Student: What surface of the target, a GIY-YIG domain-containing protein from unclassified Caudoviricetes, does this 65-residue minibinder cover?

The target sequence is: MQQAFHGETQYNKWSSTIWGRGKRKDVVTNGLYCIVHLGTGKFVMGRSKTVSKDVDQLIARIKGQASPWPKMNRLMEGDPENSNLELLEFPASQAEAKQIEGRIRIALKETKYSYLLLN

The starting binder is: MRLSKEELDKLVEEAVEGLERGDTEAAKEVAKLAPDQEARAIITIMAKLEDKDKIKLFEKVLEEA

Predicted complex (target, then binder):
């Protein structure tokens, strides 16, 4: 399925929403998420069977500096624009999401960009 | 450098398509982006590249930038 494979890999499957300013077009269930601090590009990522629900809960915790990630909590301290987070949500099976998450994690660790991933 | 949303999406598409054929020119532009746009581009490109050799090519571009 060479054409289908190229078409599928070239599709922009990520949805991007700036929290507090955008509206999510689709609710993502199974998949992968990244929550990006806009001022620095630093981010956390994870997999979930209920991505959009989990992201909403995590955003609330991040905005209150009560997330499970101390580095993200510290980024939100003293930031007068605490609404400056971008949500990246990617619908995928858990197997596909695990592969993508692993690729991103390993690749960043092998570059000068290892500091971007906070979890 | 800061791009519009549409310009960023186009750069990312060009970077992925280029990397899949061994052309690194668009991918090199990612390193010039503002930090948040750079991160978004890197995340998206790595998520879209499935070929291990193309991922390593992109890593080399990022390291050399």
């Amino acid at each position: 399925m060479q054409q289908a494979f190229h078409g599928e890999t070239q599709y922009n499957k990520w949805s991007s929403t700036i929290w507090g300013r955008g509206k999510r077009k689709d609710v993502v269930t199974n998949g992968l998420y990244c929550i990006v601090h806009l001022g620095t590009g630093k981010f956390v990522m994870g997999r979930s069977k209920t991505v959009s629900k989990d992201v909403d809960q995590l955003i609330a915790r991040i905005k209150g500096q009560a997330s499970p990630w101390p580095k993200m909590n510290r980024l939100m301290e003293g930031d007068p624009e605490n609404s400056n987070l971008e949500l990246l949500e990617f619908p995928a099976s858990q197997a596909e999401a695990k592969q993508i998450e692993g690729r991103i994690r390993i690749a960043l660790k092998e570059t000068k960009y290892s500091y971007l991933l906070l979890n | 450098m800061r791009l519009s949303k549409e310009e960023l999406d186009k750069l990312v598409e060009e970077a992925v398509e280029g990397l899949e054929r061994g052309d690194t020119e668009a991918a090199k532009e990612v390193a010039k982006l503002a930090p948040d746009q750079e991160a978004r581009a890197i995340i998206t490109i790595m998520a879209k590249l499935e070929d291990k050799d193309k991922i390593k090519l992109f890593e080399k571009v990022l390291e050399e930038a």

Tutor: Binder helix 3 lies across the target's hydrophobic W14, C34, F43 and L88, with L38, T40, G41 and E86 at one end and Y11 and R103 at the other. Helix 4 meets target A107 and the loop from T111 to Y113. All structures and outcomes here are computed, and none comes from an assay.

Student: In the first trial, binder P35 rests on target T40, A47 on target W14 with a backbone hydrogen bond to R103, and K48 on target Y11. How would P35->M + A47->F + K48->R alter engagement?

Tutor: Predicted engagement is far weaker, and no reliable pose emerges. Phenylalanine may be too bulky for alanine's space, but the changes can't be judged separately.

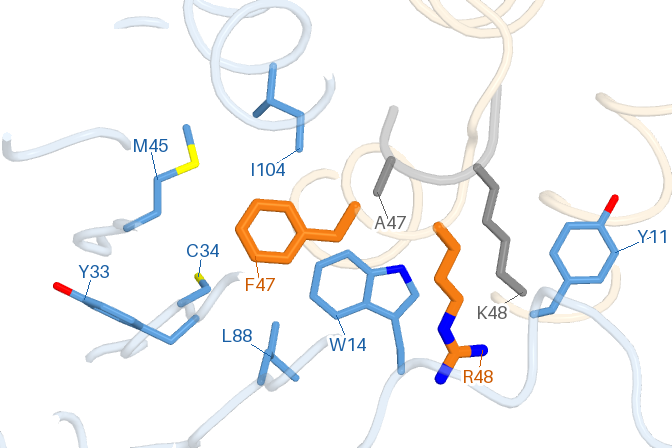
A47->F and K48->R near target Y11, W14 and L88, with old side chains gray, new ones orange and target residues blue. Here and below, any dashes link polar atoms that lie close in one sampled model; the discussion ignores those that don't recur across predictions.

Student: Binder E20 has no steady partner, E50 grazes target R103, and E63 touches target T111 and hydrogen-bonds to the K112 backbone. Does E20->R + E50->Y + E63->F compromise binding?

Tutor: Yes, in the prediction. The binder shifts, R20 forms a salt bridge with target E8, and Y50 meets target Y11. F63 only brushes target E110, and binder A47 loses its hydrogen bond. The lost bonds may outweigh the gains.

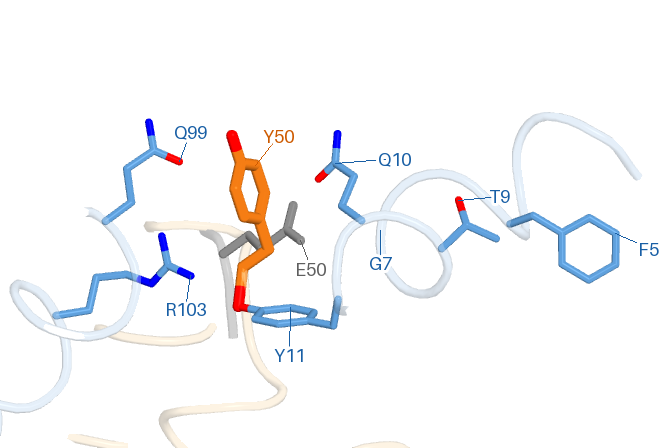
E50->Y near target Q10, Y11 and R103.

Student: Binder loop residue L49 hydrogen-bonds through its backbone to target R103. Explain what L49->D does.

Tutor: It impairs predicted binding. D49 hardly reaches R103, and binder E63 loses its bond to target K112. That may reflect a small change in seating, though the cause is unclear.

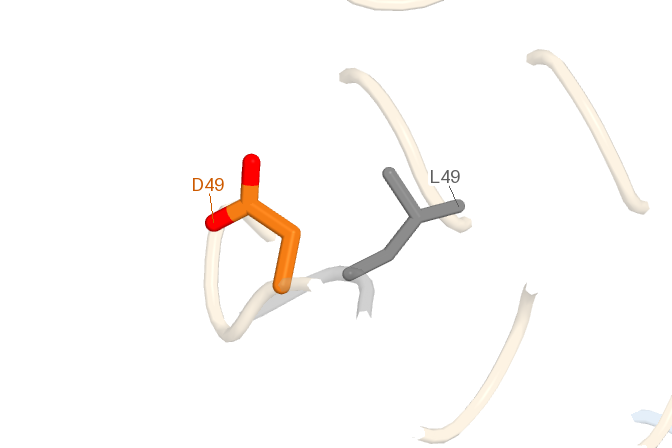
L49->D, with no target residue near enough to draw.

Student: R40, in binder helix 3, forms a salt bridge with target E86 and lies against L88. Is binding lower or higher after R40->S?

Tutor: Much higher, by prediction, and this becomes the parent sequence. S40 keeps L88 but gives up the salt bridge. The binder shifts, bringing its E59 against target E110 and its L62 against target T111. The long arginine probably obstructed a better fit.

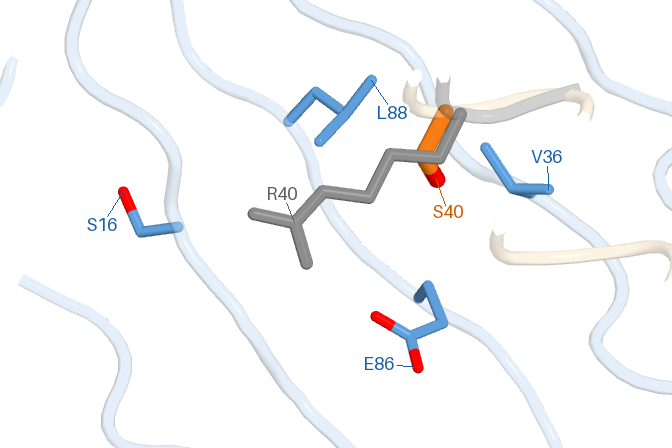
R40->S near target V36, E86 and L88.

Student: Binder R2 grazes target L38, A39 sits on target G41, and the A65 backbone bonds to target K112. What would R2->E + A39->E + A65->P do to engagement?

Tutor: The model has it greatly weakened, with no dependable pose. Alanine against glycine suggests a close approach with little room for glutamate, though the other changes may contribute.

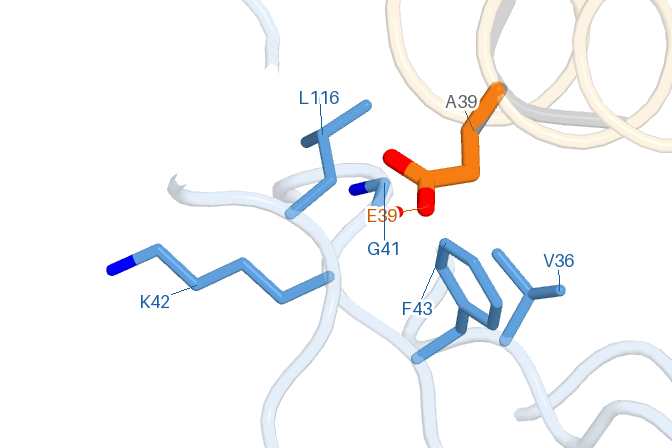
A39->E laid onto the earlier pose, near target V36, G41 and F43.

Student: Binder D36 leans on target L38, close to the like-charged E86. Does D36->V compromise binding?

Tutor: Yes, severely in the prediction, and the pose is uncertain. Removing a repulsion might seem helpful, but aspartate often stabilizes a helix's first turn, which branched valine may do poorly.

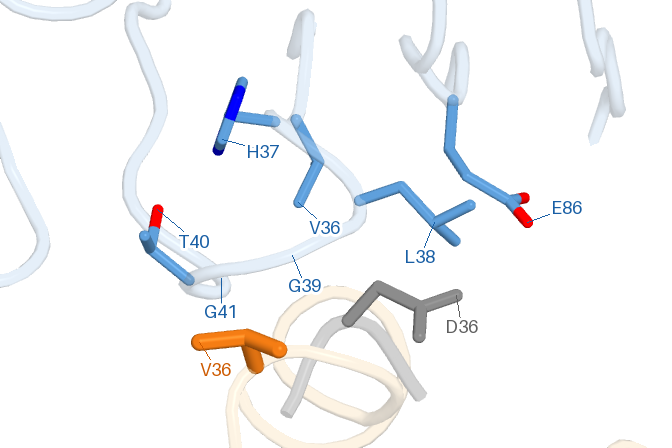
D36->V laid onto the earlier pose, near target L38, G39 and E86.

Student: P35, at the start of binder helix 3, rests on target G39 and T40. What does P35->E do?

Tutor: It sharply impairs predicted binding. The binder moves, E35 only skims target T40 and Y115, and contacts with target L108, E110 and K112 are lost. Proline's compact, rigid ring probably seats this end of the helix.

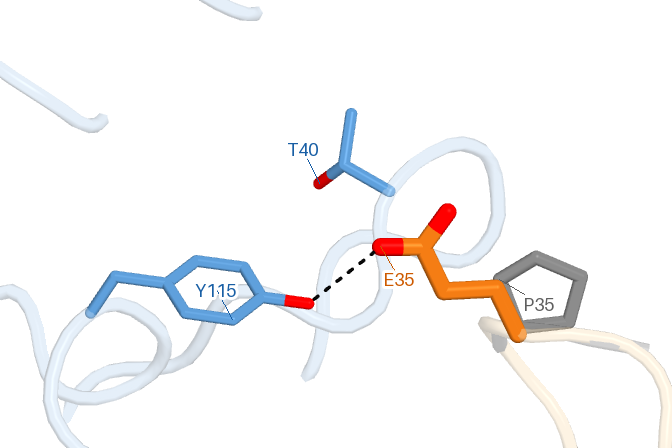
P35->E near target T40 and Y115, with the old binder laid onto the new pose.

Student: Binder I43 nestles among target C34, F43, L88 and F90. Is binding lower or higher after I43->V?

Tutor: Much lower, as modelled. V43 no longer reaches F90, the pose moves, and binder M46 and A47 lose their backbone bonds to target R103. Valine, one carbon smaller, seems to underfill this hydrophobic patch.

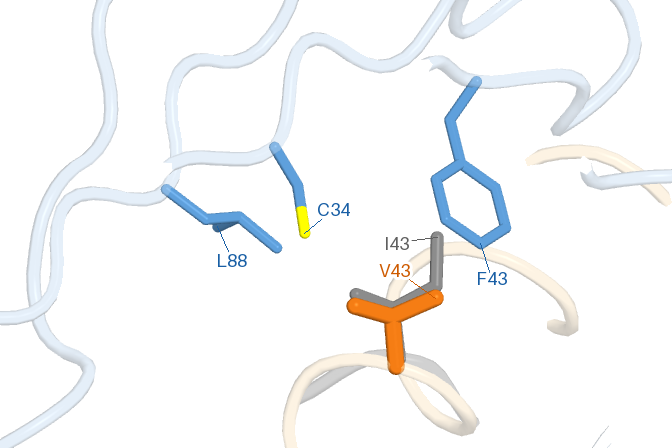
I43->V near target C34, F43 and L88, with the old binder laid onto the new pose.

Student: E13, in binder helix 1, has no steady target contact. How would E13->D affect engagement?

Tutor: It weakens predicted engagement. D13 brushes target Y11 and binder K48 gains target W14, while contacts with target L88, E110 and K112 drop away. These don't clearly explain the result, though aspartate is less suited to helices.

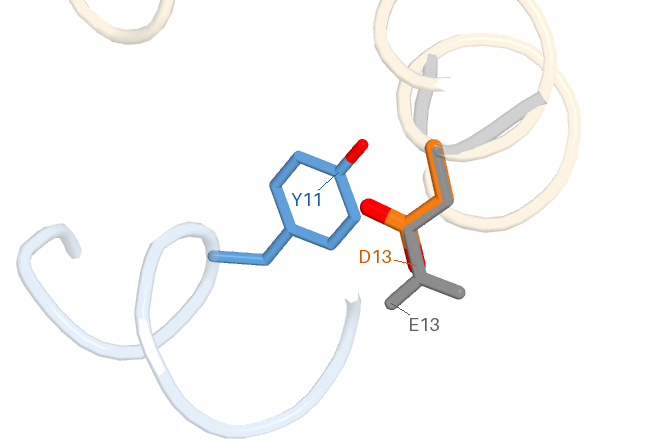
E13->D near target Y11, with the old binder laid onto the new pose.

Student: Binder M46 touches target I104, A107 and L108, and its backbone bonds to R103, as does that of binder L49. Binder E59 meets target A107, E110 and T111. Does M46->A + L49->D + E59->M compromise binding?

Tutor: No, it's a predicted improvement, and all three changes enter the parent sequence. A46 keeps I104 and its backbone bond, D49 grazes R103, and binder I55 moves onto A107. M59 trades E110 for target Y113, so replacing an acid beside an acid with a nonpolar chain may help. L49->D hurt on its own, but neither of the others is tested alone.

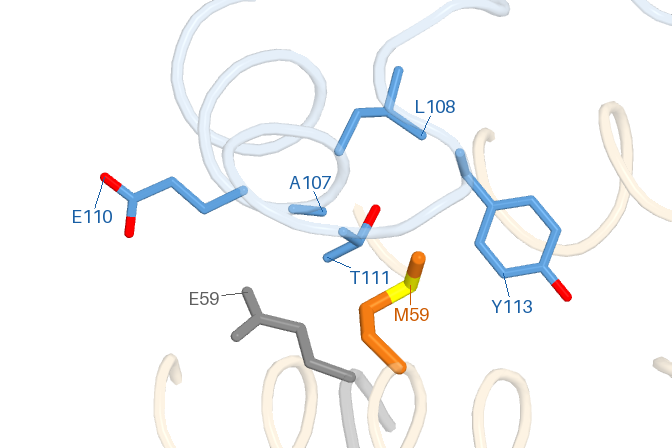
E59->M near target A107, E110, T111 and Y113.

Student: Binder A47 now touches target F90, with its backbone bonded to R103. Explain what A47->I does.

Tutor: It greatly impairs predicted binding. I47 touches target W14 and F90, but loses the backbone bond, and binder I43 loses F90. The larger side chain likely props the helix away.

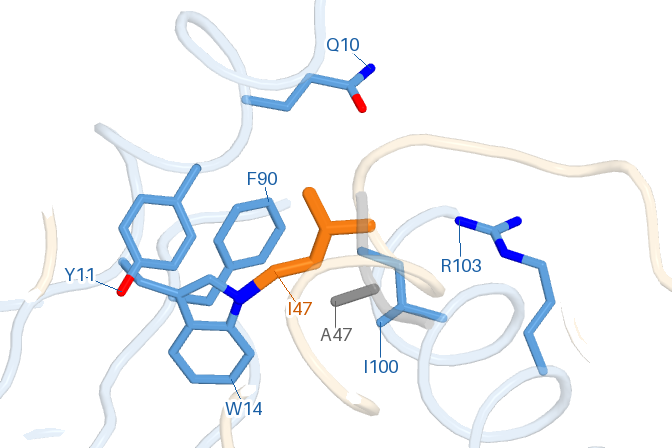
A47->I near target W14, F90 and R103.

Student: M59, in binder helix 4, lies against target A107, T111 and Y113. Is binding lower or higher after M59->S?

Tutor: Predicted binding is far lower. S59 scarcely reaches those residues, the binder shifts, and even its E38 loses a hydrogen bond to Y113. Serine appears too short to support this side of the interface.

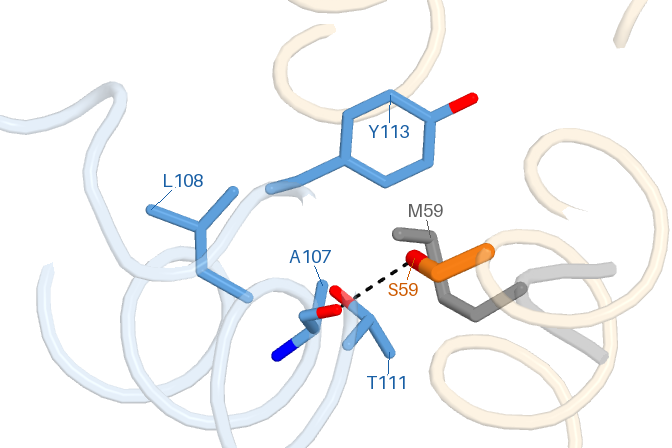
M59->S near target A107, T111 and Y113.

Student: Binder D36 still sits on target L38, near E86. How would D36->T alter engagement?

Tutor: It is expected to weaken greatly. T36 still touches L38, so the contacts offer no explanation. Threonine shares valine's branching and lack of charge, and either might matter.

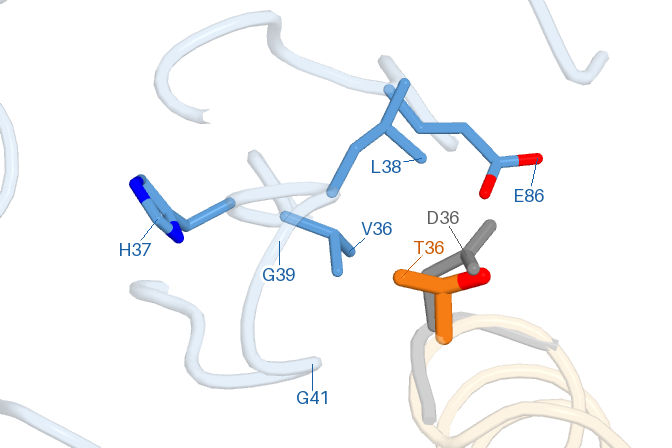
D36->T near target L38, G39 and E86.

Student: Binder D49 only grazes target R103. Does D49->G compromise binding?

Tutor: No, it roughly matches the parent sequence in the prediction, and D49 stays. Glycine grazes R103 too, suggesting that the aspartate side chain adds little.

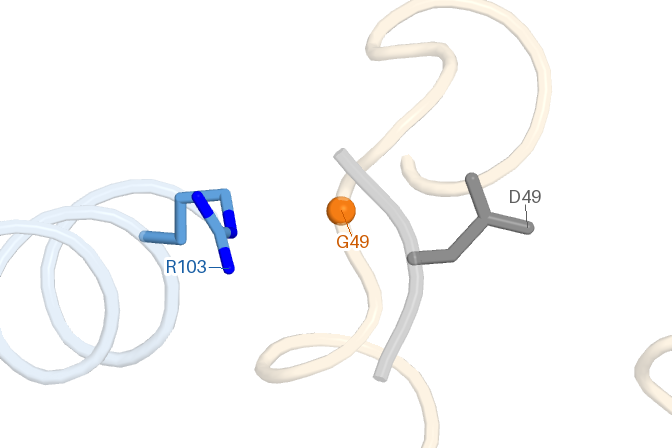
D49->G near target R103.

Student: And what does D49->E do, starting from that same light contact?

Tutor: It leaves predicted binding essentially unchanged, so D49 remains. E49 restores the backbone bond to target R103, and binder I55 also reaches R103. Apparently that bond isn't decisive here.

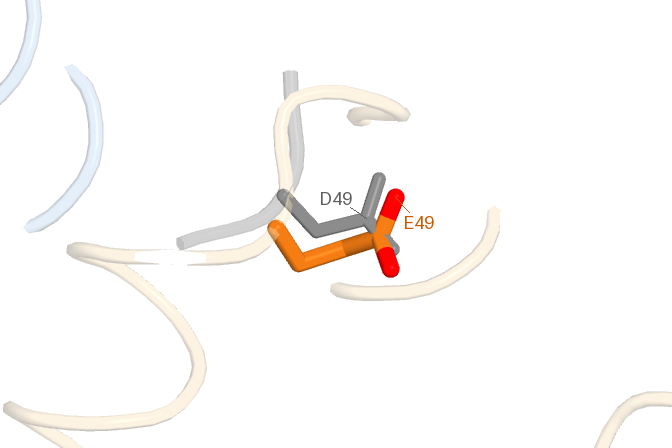
D49->E, with no target residue close enough to show.

Student: Next door in the binder loop, E50 brushes target R103. Is binding lower or higher after E50->K?

Tutor: Higher, in the model, and K50 joins the parent sequence. It only skims target Q10, Y11 and R103, but binder I43 gains target W14, K52 gains target R103, and the L62 backbone bonds to target K112. Lysine near arginine isn't an obvious match, so the benefit may be indirect.

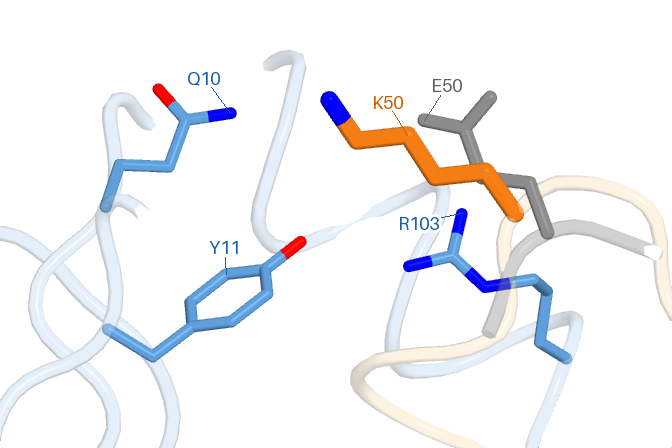
E50->K near target Q10, Y11 and R103.

Student: Binder K5 grazes target W14, M59 touches target T111 and Y113, and L62 rests on that tyrosine while bonding to target K112. How would K5->E + M59->F + L62->P affect engagement?

Tutor: Predicted engagement falls steeply. E5 brushes target K13, F59 meets target A107 and T111, P62 has no steady partner, and binder E63 loses its bond to K112. Proline may disrupt helix 4, though its effect isn't isolated.

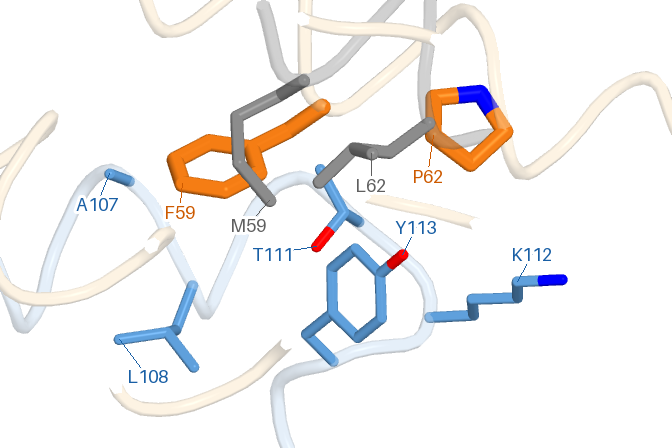
M59->F and L62->P near target T111, K112 and Y113.

Student: Binder I43 now contacts target W14, C34, F43 and L88. Does I43->L compromise binding?

Tutor: Yes, the prediction is worse. L43 exchanges W14 for target I104, and binder M59 slips from target T111 to A107. Leucine is the same size as isoleucine, so shape probably matters too.

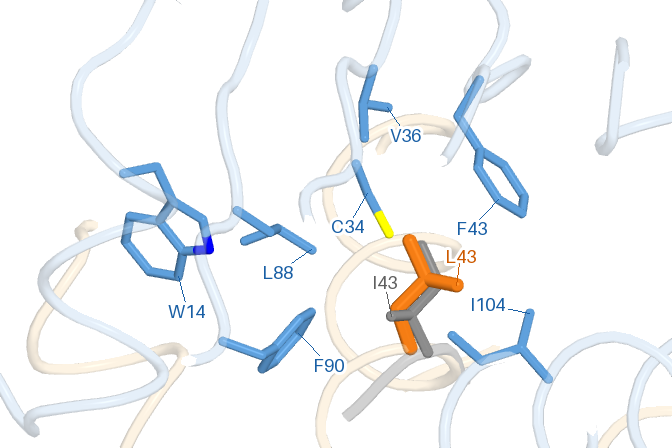
I43->L near target W14, C34, F43, L88 and I104.

Student: Which design is best overall?

Tutor: The one carrying R40->S + M46->A + L49->D + E50->K + E59->M. Its predicted binding is far better than the start's, with a confidently modelled interface.

Its sequence is: MRLSKEELDKLVEEAVEGLERGDTEAAKEVAKLAPDQEASAIITIAAKDKDKDKIKLFMKVLEEA

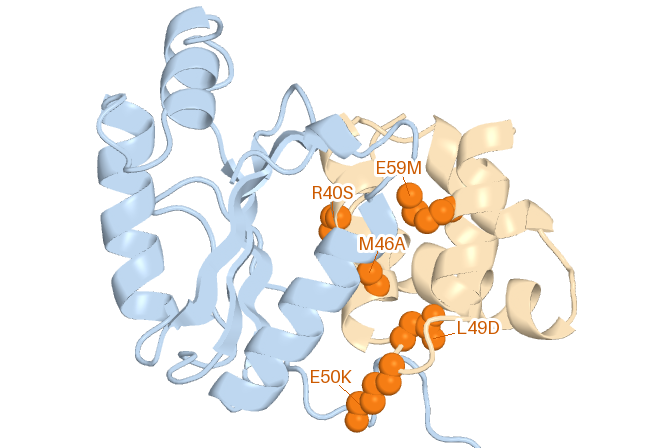
The final complex, with the target pale blue, the binder pale orange and side chains that differ from the start as orange spheres.

Student: So what does this target want from a binder?

Tutor: The predictions favor a closely seated helix 3, with isoleucine at binder position 43 on the target's W14, C34, F43 and L88. Small residues surround it: serine at 40, alanine at 47 and, on less direct evidence, alanines at 39 and 46. Binder P35 and D36 are best kept against the target's L38 to T40 loop.

On the other flank, they favor a long side chain such as methionine at binder position 59, with E38, I42, L62 and E63 holding the target's T111 to Y113 loop. Lysine beats glutamate at binder position 50, while 49 accepts aspartate, glutamate or glycine.

They disfavor arginine at 40 despite its salt bridge, bulk at 47, valine or threonine at 36, glutamate at 35, valine or leucine at 43, serine at 59, aspartate at 13 and probably proline within helix 4.